Mutating a minibinder against RimM

The target is ribosome maturation factor RimM from an unclassified Rickettsiales bacterium.

Target sequence: MSGSSNQIKLGKILSTHGIKGLFVVEIYNDNGNSFARYKDKIYIKNFKVNLEKKFKKGKNYVCGSVSFNSANDVSKFLGEYIWINEYELIKPKKNEFYHRDLLDCQVINFESKPLGIVKAIHNFGAGELLELENYQFMIRLYDIEKKNINIKKKTIRLGKNYIV

Starting binder sequence: SDDGVEVRNFDIVFQSDDRLYVEVDFSHEKPSGDIKYFQVDAQYRLRDGEWKLIGFTGAPEEVKPAVRRALERLAKRVGEEAARQ

In silico complex, binder last:
Amino acid sequence: MSGSSNQIKLGKILSTHGIKGLFVVEIYNDNGNSFARYKDKIYIKNFKVNLEKKFKKGKNYVCGSVSFNSANDVSKFLGEYIWINEYELIKPKKNEFYHRDLLDCQVINFESKPLGIVKAIHNFGAGELLELENYQFMIRLYDIEKKNINIKKKTIRLGKNYIV
Amino acid sequence: SDDGVEVRNFDIVFQSDDRLYVEVDFSHEKPSGDIKYFQVDAQYRLRDGEWKLIGFTGAPEEVKPAVRRALERLAKRVGEEAARQ
Repeated sequence: MSGSSNQIKLGKILSTHGIKGLFVVEIYNDNGNSFARYKDKIYIKNFKVNLEKKFKKGKNYVCGSVSFNSANDVSKFLGEYIWINEYELIKPKKNEFYHRDLLDCQVINFESKPLGIVKAIHNFGAGELLELENYQFMIRLYDIEKKNINIKKKTIRLGKNYIV
Repeated sequence: SDDGVEVRNFDIVFQSDDRLYVEVDFSHEKPSGDIKYFQVDAQYRLRDGEWKLIGFTGAPEEVKPAVRRALERLAKRVGEEAARQ
């Protein structure tokens, strides 16, 4: 249907990996982590597949799917694109929170005990990392649920037993 | 491998003079032969000339001790990679 939706190519199936249905995927986005957010929205040709990233291999990723249990299952799709419908695209974010709004927030643990104040925000292509004053751990912004960030009160709450 | 836990890859995603934030890909092979894959964020700090694991997130509960040991063993390789950056 030419006008009802557009296809967005996320990457390409390059090769099999082992004999149990894993496969190597080239990913066209900047860091590869974005495609993992689409795992149950992915198509190969006409087929909707559950796609799971397993681990990075060089510039590419080893992936699997419940739909593929052997190398033969995968070999039928070598060279094919993986894609999503445009309406499923999680748009490159305008951060729901500007960095200025996150700076100086008090990070607290699950029991509301203060851990430290957000001093800097780093992003070297893998998403935002929060650096705190007087706390030895950095916090990945993506790991914090939106409901636990209160810009008005300048608080950020970590999940229970977040860092081991 | 320790309890079937194996490091498959790591990438340093943040580096300063005394801190490393590292994404580490693991596999866990159960006695049944089933294999699970997961990613752990590991943090290291430079103390007395050595990179020391200070914490990690993302490991399944059942393998946290094995993951900790693997990340501790990984520290030297991570430090060598950091020096090449």

Both the structures and the binding outcomes described here come from computed models of the complex, not from measurements.

1. E23Y, I54Q and T57M together give a much poorer predicted binder than the starting design. Originally, binder E23 on strand 2 forms a salt bridge with target R140. On strand 4, I54 packs against target Q136 and F137, and T57 against Y162 and I163. Tyrosine cannot replace that charge, but the variant has no reliable pose and no single mutation can be blamed.

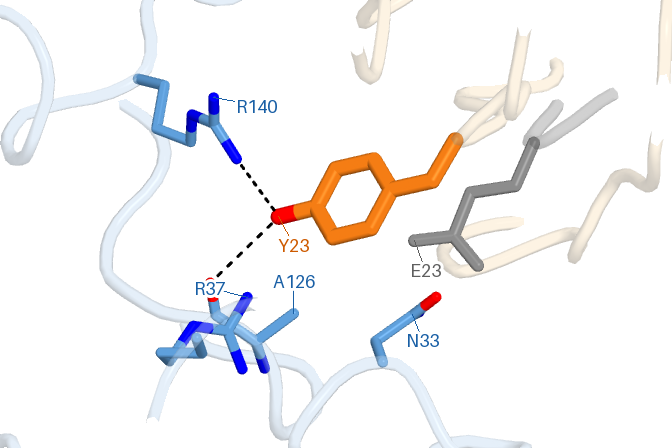
E23Y near target R140, with the old side chain in gray, the new one in orange and target residues in blue. These views use one predicted model apiece and draw its polar contacts as dashes; some don't hold up in repeat predictions, and the text doesn't count them.

2. R19V, I54V and F56Y are predicted to destabilize the complex severely. Binder R19 on strand 2 only grazes the target, whereas F56 on strand 4 lies against target V164 and shares a backbone hydrogen bond with it. Shortening I54 or adding a hydroxyl to F56 could disturb this nonpolar patch, though the model settles on no clear arrangement.

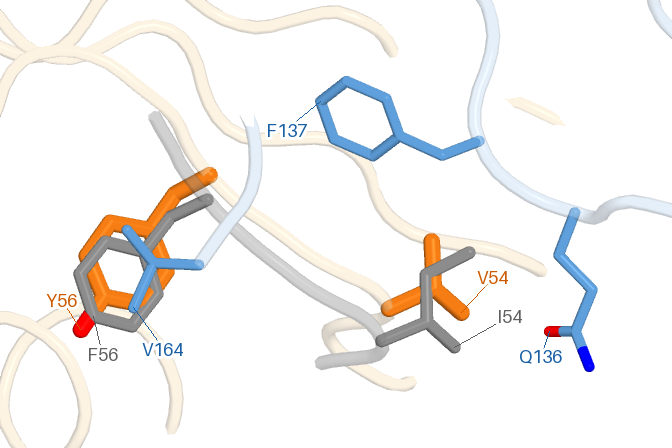
F56Y and I54V with target Q136, F137 and V164.

3. With Y37Q, I54G and R68F, the variant is a far poorer predicted binder, and its placement is uncertain. Binder Y37 on strand 3 normally contacts target L22, K54 and F55, while R68 on the helix hardly reaches V164. Glycine removes the side chain that meets target F137 and may loosen strand 4, but its effect is not isolated.

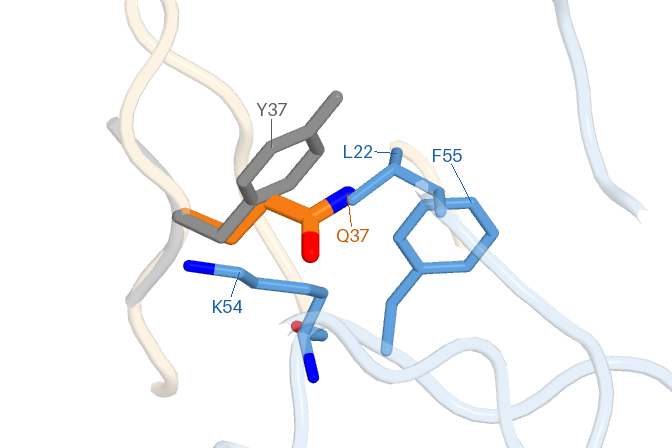
Y37Q beside target L22, K54 and F55.

4. F14L, D25E and F56M are predicted to destabilize the complex greatly, leaving no dependable pose. Binder F14 on strand 1 sits among target H122, F124, L129 and M138, and D25 on strand 2 hydrogen-bonds to the K56 backbone. Losing two aromatic rings may cost packing, and the longer acid may miss its partner. The starting design remains the best design so far.

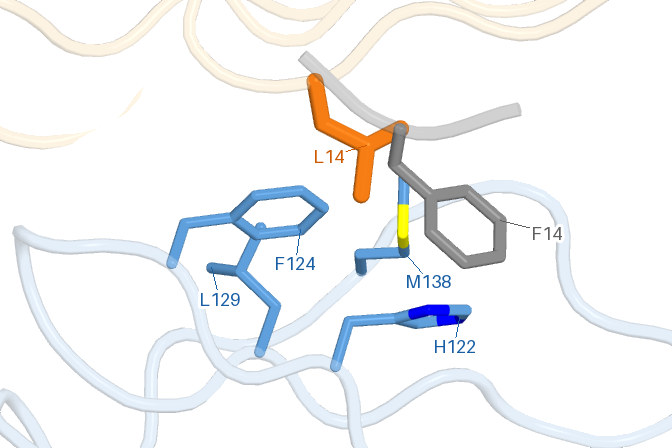
F14L among target H122, F124, L129 and M138.

5. Y37F leaves the predicted stability of the complex about the same. The binder's ring still rests on target K54 and F55 but no longer reaches L22, suggesting that the hydroxyl adds little in this pose. Y37 is retained.

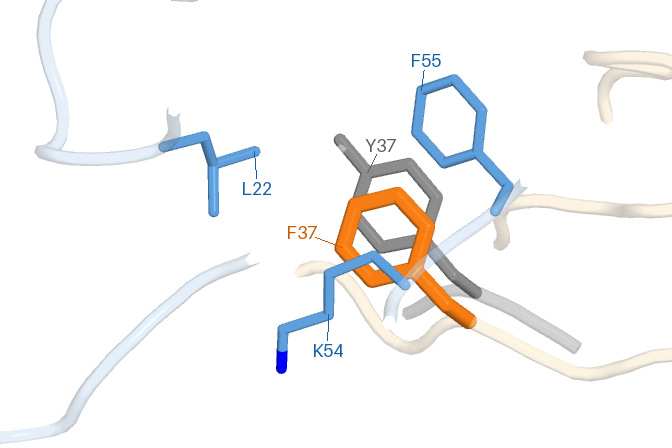
Y37F with target L22, K54 and F55.

6. R19L yields neither a better nor a poorer predicted binder. Arginine only brushes target E131, Y135, Q136 and M138, whereas leucine packs on M138. Binder T57 gains target F137, but binder Y21 loses M138, so the packing may simply be redistributed. The mutation is not kept.

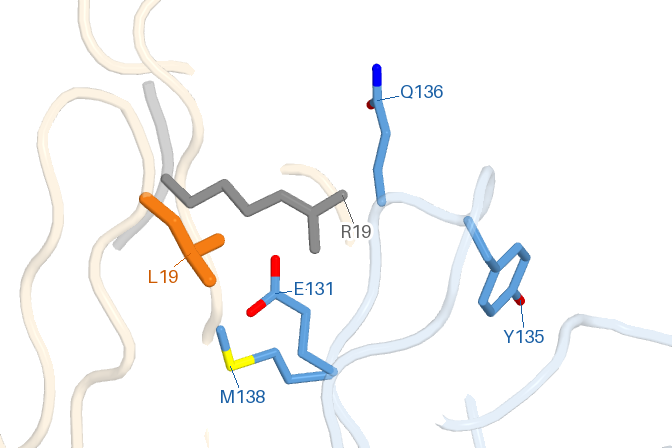
R19L near target E131, Y135, Q136 and M138.

7. T57S is predicted to stabilize the complex and becomes the best design so far. Serine keeps the hydroxyl at this strand 4 position but drops a methyl group, holding on to target Y162 while losing I163. Binder V13, F14 and I54 also lose contact with target A126, F124 and Q136, respectively. These losses do not explain the gain.

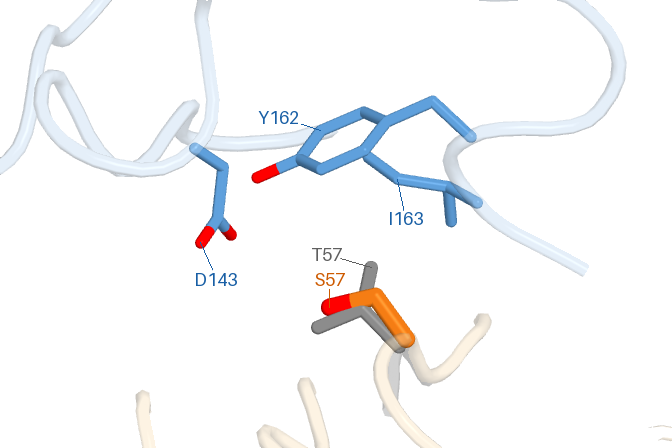
T57S beside target D143, Y162 and I163.

8. D25Y, added to the T57S design, makes a poorer predicted binder. Aspartate contacts target F55 and accepts a hydrogen bond from the K56 backbone, while tyrosine lies against target Y61 instead. On its own, the ring apparently does not make up for what it displaces, and D25 stays.

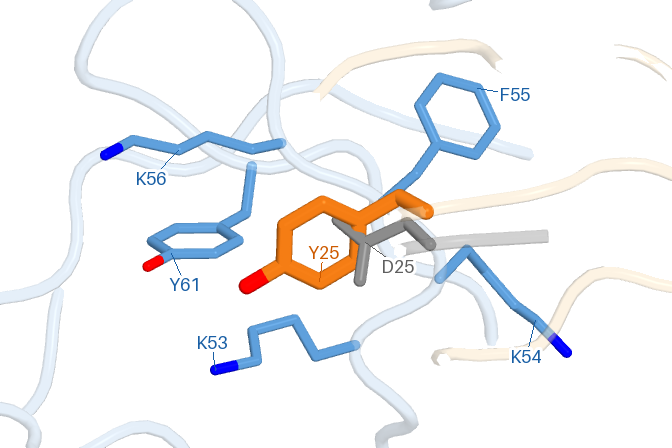
D25Y with target F55, K56 and Y61.

9. Y21F is predicted to destabilize the complex. On binder strand 2, phenylalanine keeps tyrosine's contacts with target L129 and M138 and adds R140. Binder V13 and F14 also regain target A126 and F124. Nothing in these contacts accounts for the setback, and the mutation is set aside.

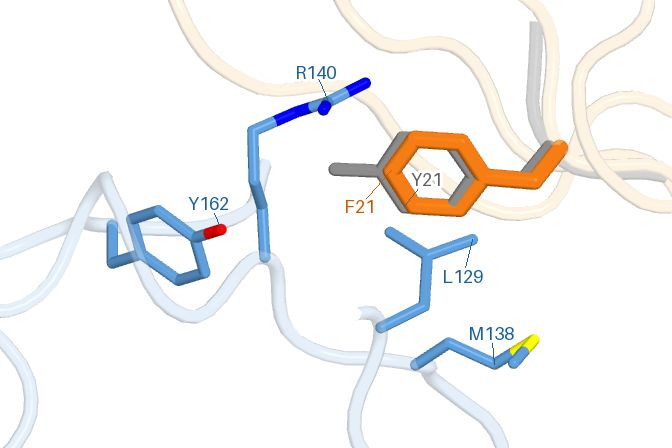
Y21F against target L129, M138 and R140.

10. I35H produces a poorer predicted binder and is dropped. Binder I35 on strand 3 only skims target K20, and histidine has no stable partner, although binder I54 recovers target Q136. The interface offers little explanation; a branched isoleucine may just support the binder's strand better.

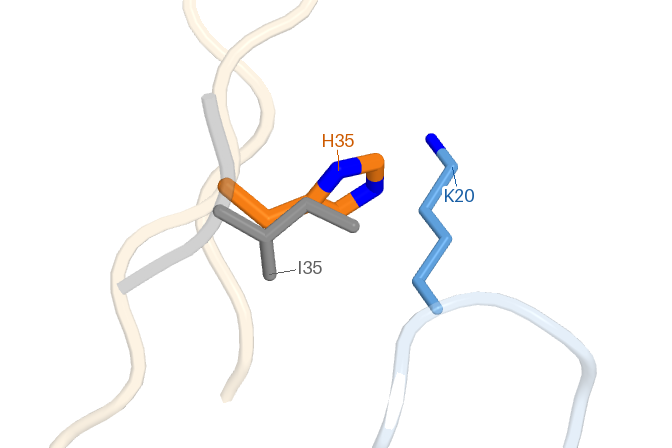
I35H near target K20.

11. R8Y is predicted to destabilize the complex markedly. Binder R8 on strand 1 lies against target F55, but with tyrosine the pose shifts and the ring scarcely reaches target A36. Binder N9 loses target K56, and D25 loses both F55 and its hydrogen bond to K56. This edge of the binder seems to give up one site without securing another, so R8 stays.

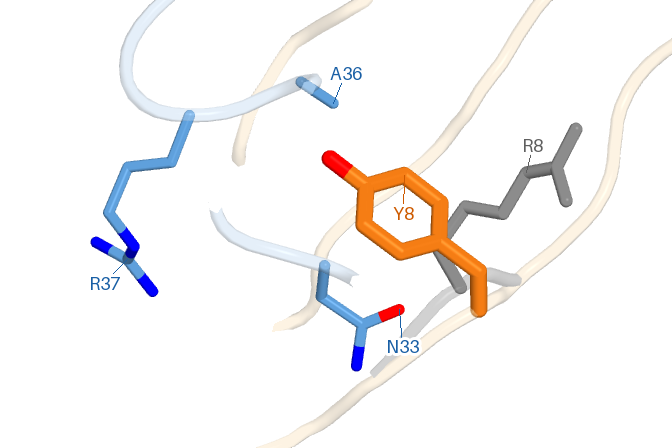
R8Y with target N33, A36 and R37.

12. V13N, F14I and R68V make a far poorer predicted binder with no well-defined pose. In the best design so far, binder V13 on strand 1 and R68 touch the target only lightly, while F14 packs on target H122, L129 and M138. Losing that ring is a plausible cause, as in variant 4, but F14 is never mutated alone.

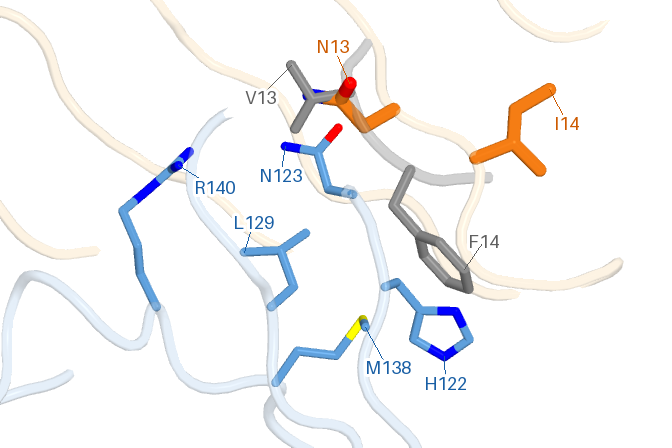
F14I and V13N near target H122, N123, L129, M138 and R140.

13. Q43L is predicted to destabilize the complex drastically, and the binder can no longer be placed with confidence. Binder Q43 on strand 3 packs against target F137 and M138 and hydrogen-bonds to the M138 backbone. Leucine offers nonpolar bulk but cannot make that bond. Since this is the only mutation, the amide appears to be an important anchor.

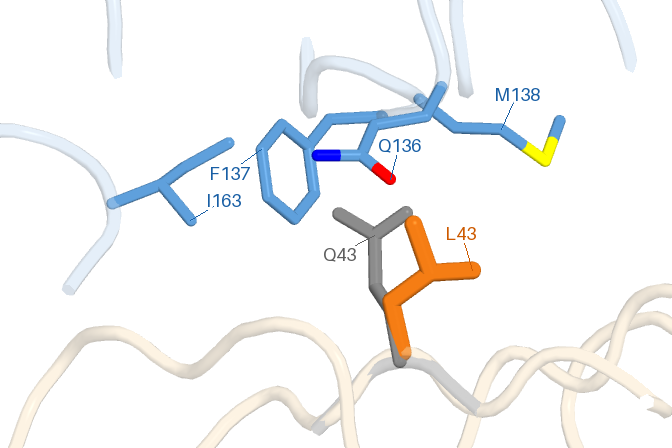
Q43L with target Q136, F137, M138 and I163.

14. G58K gives a better predicted binder. Glycine, in the loop after binder strand 4, has no lasting target contact. Lysine reaches target D143, packing against it and forming a salt bridge, which seems to outweigh the nearby positive charge of target R140. Binder V13 and F14 also recover target A126 and F124. The best design so far now carries T57S and G58K.

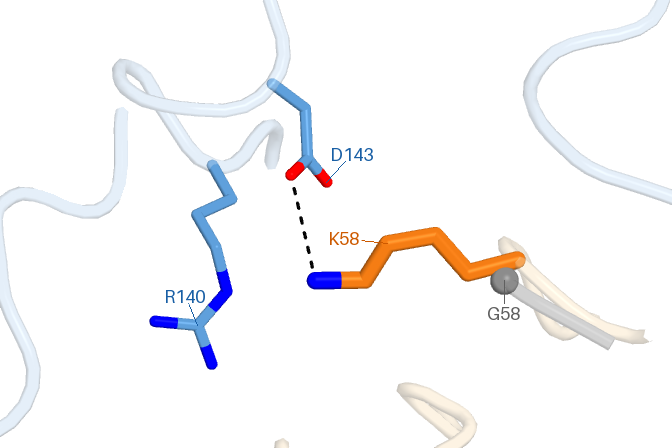
G58K beside target R140 and D143.

15. R8Y, Y21F and D25Y together are predicted to stabilize the complex, and all three are carried forward. Binder Y8 leaves target F55 to hydrogen-bond with the R37 backbone and pack on K39. Y25 exchanges target F55 and K56 for A36 and R37, while F21 adds R140 to L129 and M138. Binder N9 gains hydrogen bonds to the backbones of target A36 and L51, as N9 and D11 release K56 and binder Y37 releases K54.

Each mutation was unfavorable alone, before G58K was present. The two tyrosines may cooperate to seat this edge on a different patch of the target, but the contributions of the three mutations and the G58K background cannot be separated.

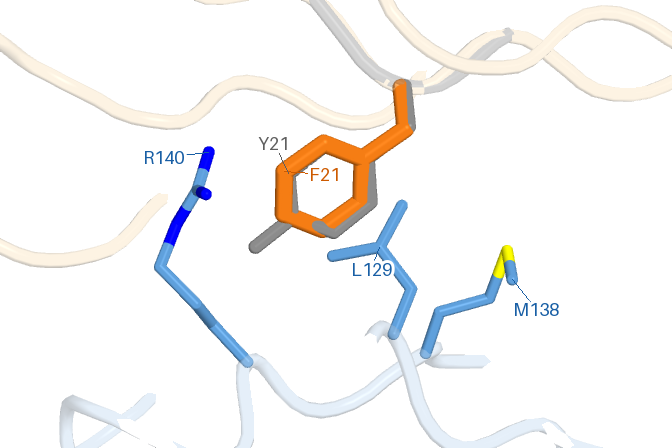
Y21F with target L129, M138 and R140.

16. Y8I, F21K and Q43N result in a much poorer predicted binder that lacks a credible pose. Isoleucine lacks the hydroxyl binder Y8 can offer the target R37 backbone, lysine brings a positive charge toward target R140, and the shorter asparagine may not reach the M138 backbone. Any of these could contribute, and none is kept.

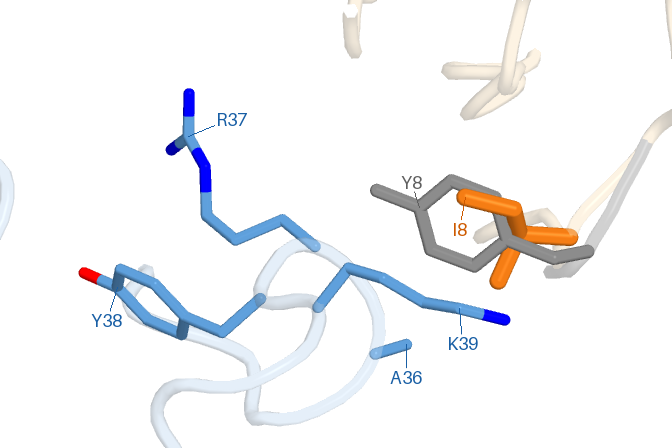
Y8I near target A36, R37, Y38 and K39.

17. K64R is predicted to leave the complex about as stable as before. On the binder's helix, lysine glances off target N161 and V164, while arginine packs on V164. Elsewhere, binder N9 and Q85 lose hydrogen bonds to the target K53 backbone and to K56, respectively, perhaps offsetting that contact. K64 is retained.

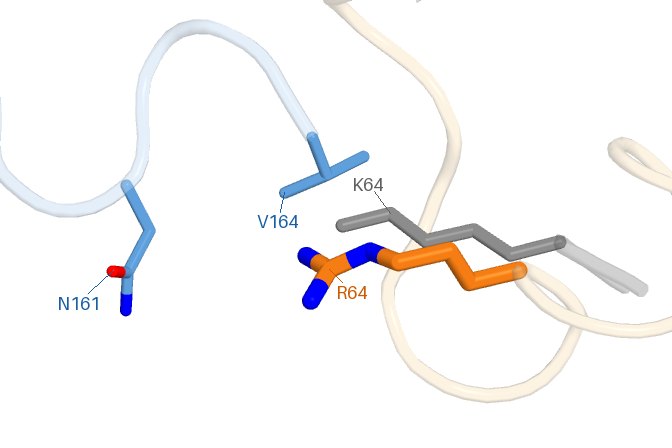
K64R beside target N161 and V164.

The best design overall is variant 15, which carries R8Y, Y21F, D25Y, T57S and G58K and is a far better predicted binder than the starting design.

Final binder sequence: SDDGVEVYNFDIVFQSDDRLFVEVYFSHEKPSGDIKYFQVDAQYRLRDGEWKLIGFSKAPEEVKPAVRRALERLAKRVGEEAARQ

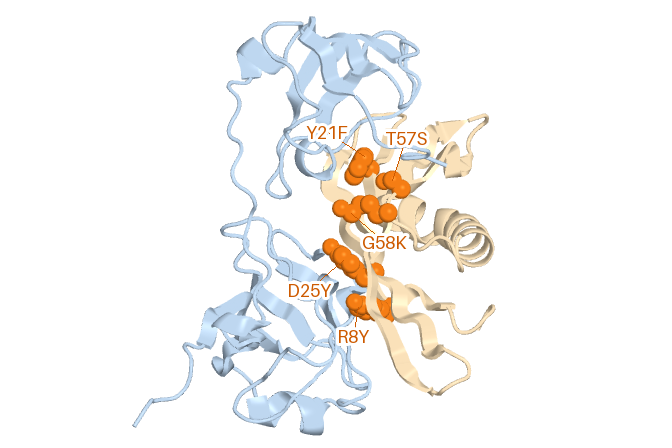
The final complex, with the target in pale blue, the binder in pale orange and side chains that differ from the start as orange spheres.

The predictions favor a binder that covers the nonpolar patch around target F124, L129, F137 and M138 while satisfying the backbone there. Glutamine at binder position 43 has the clearest support. Aromatic rings at 14 and 21 and isoleucine at 54 supply packing, and F56 and a small serine at 57 meet target Y162 to V164. The evidence for F14, I54 and F56 comes only from combined mutations.

Charges are favored where they have partners: acids at binder 23 and 41 for target R140, and lysine at 58 for target D143. At the other edge, tyrosines at binder 8 and 25, introduced together with F21, meet target A36, R37 and K39, with binder N9 bonding to the nearby backbone. Positions 19, 37 and 64 tolerate the single substitutions tried, without benefit. The models argue against leucine at 43, histidine at 35, and introducing R8Y, Y21F or D25Y in isolation.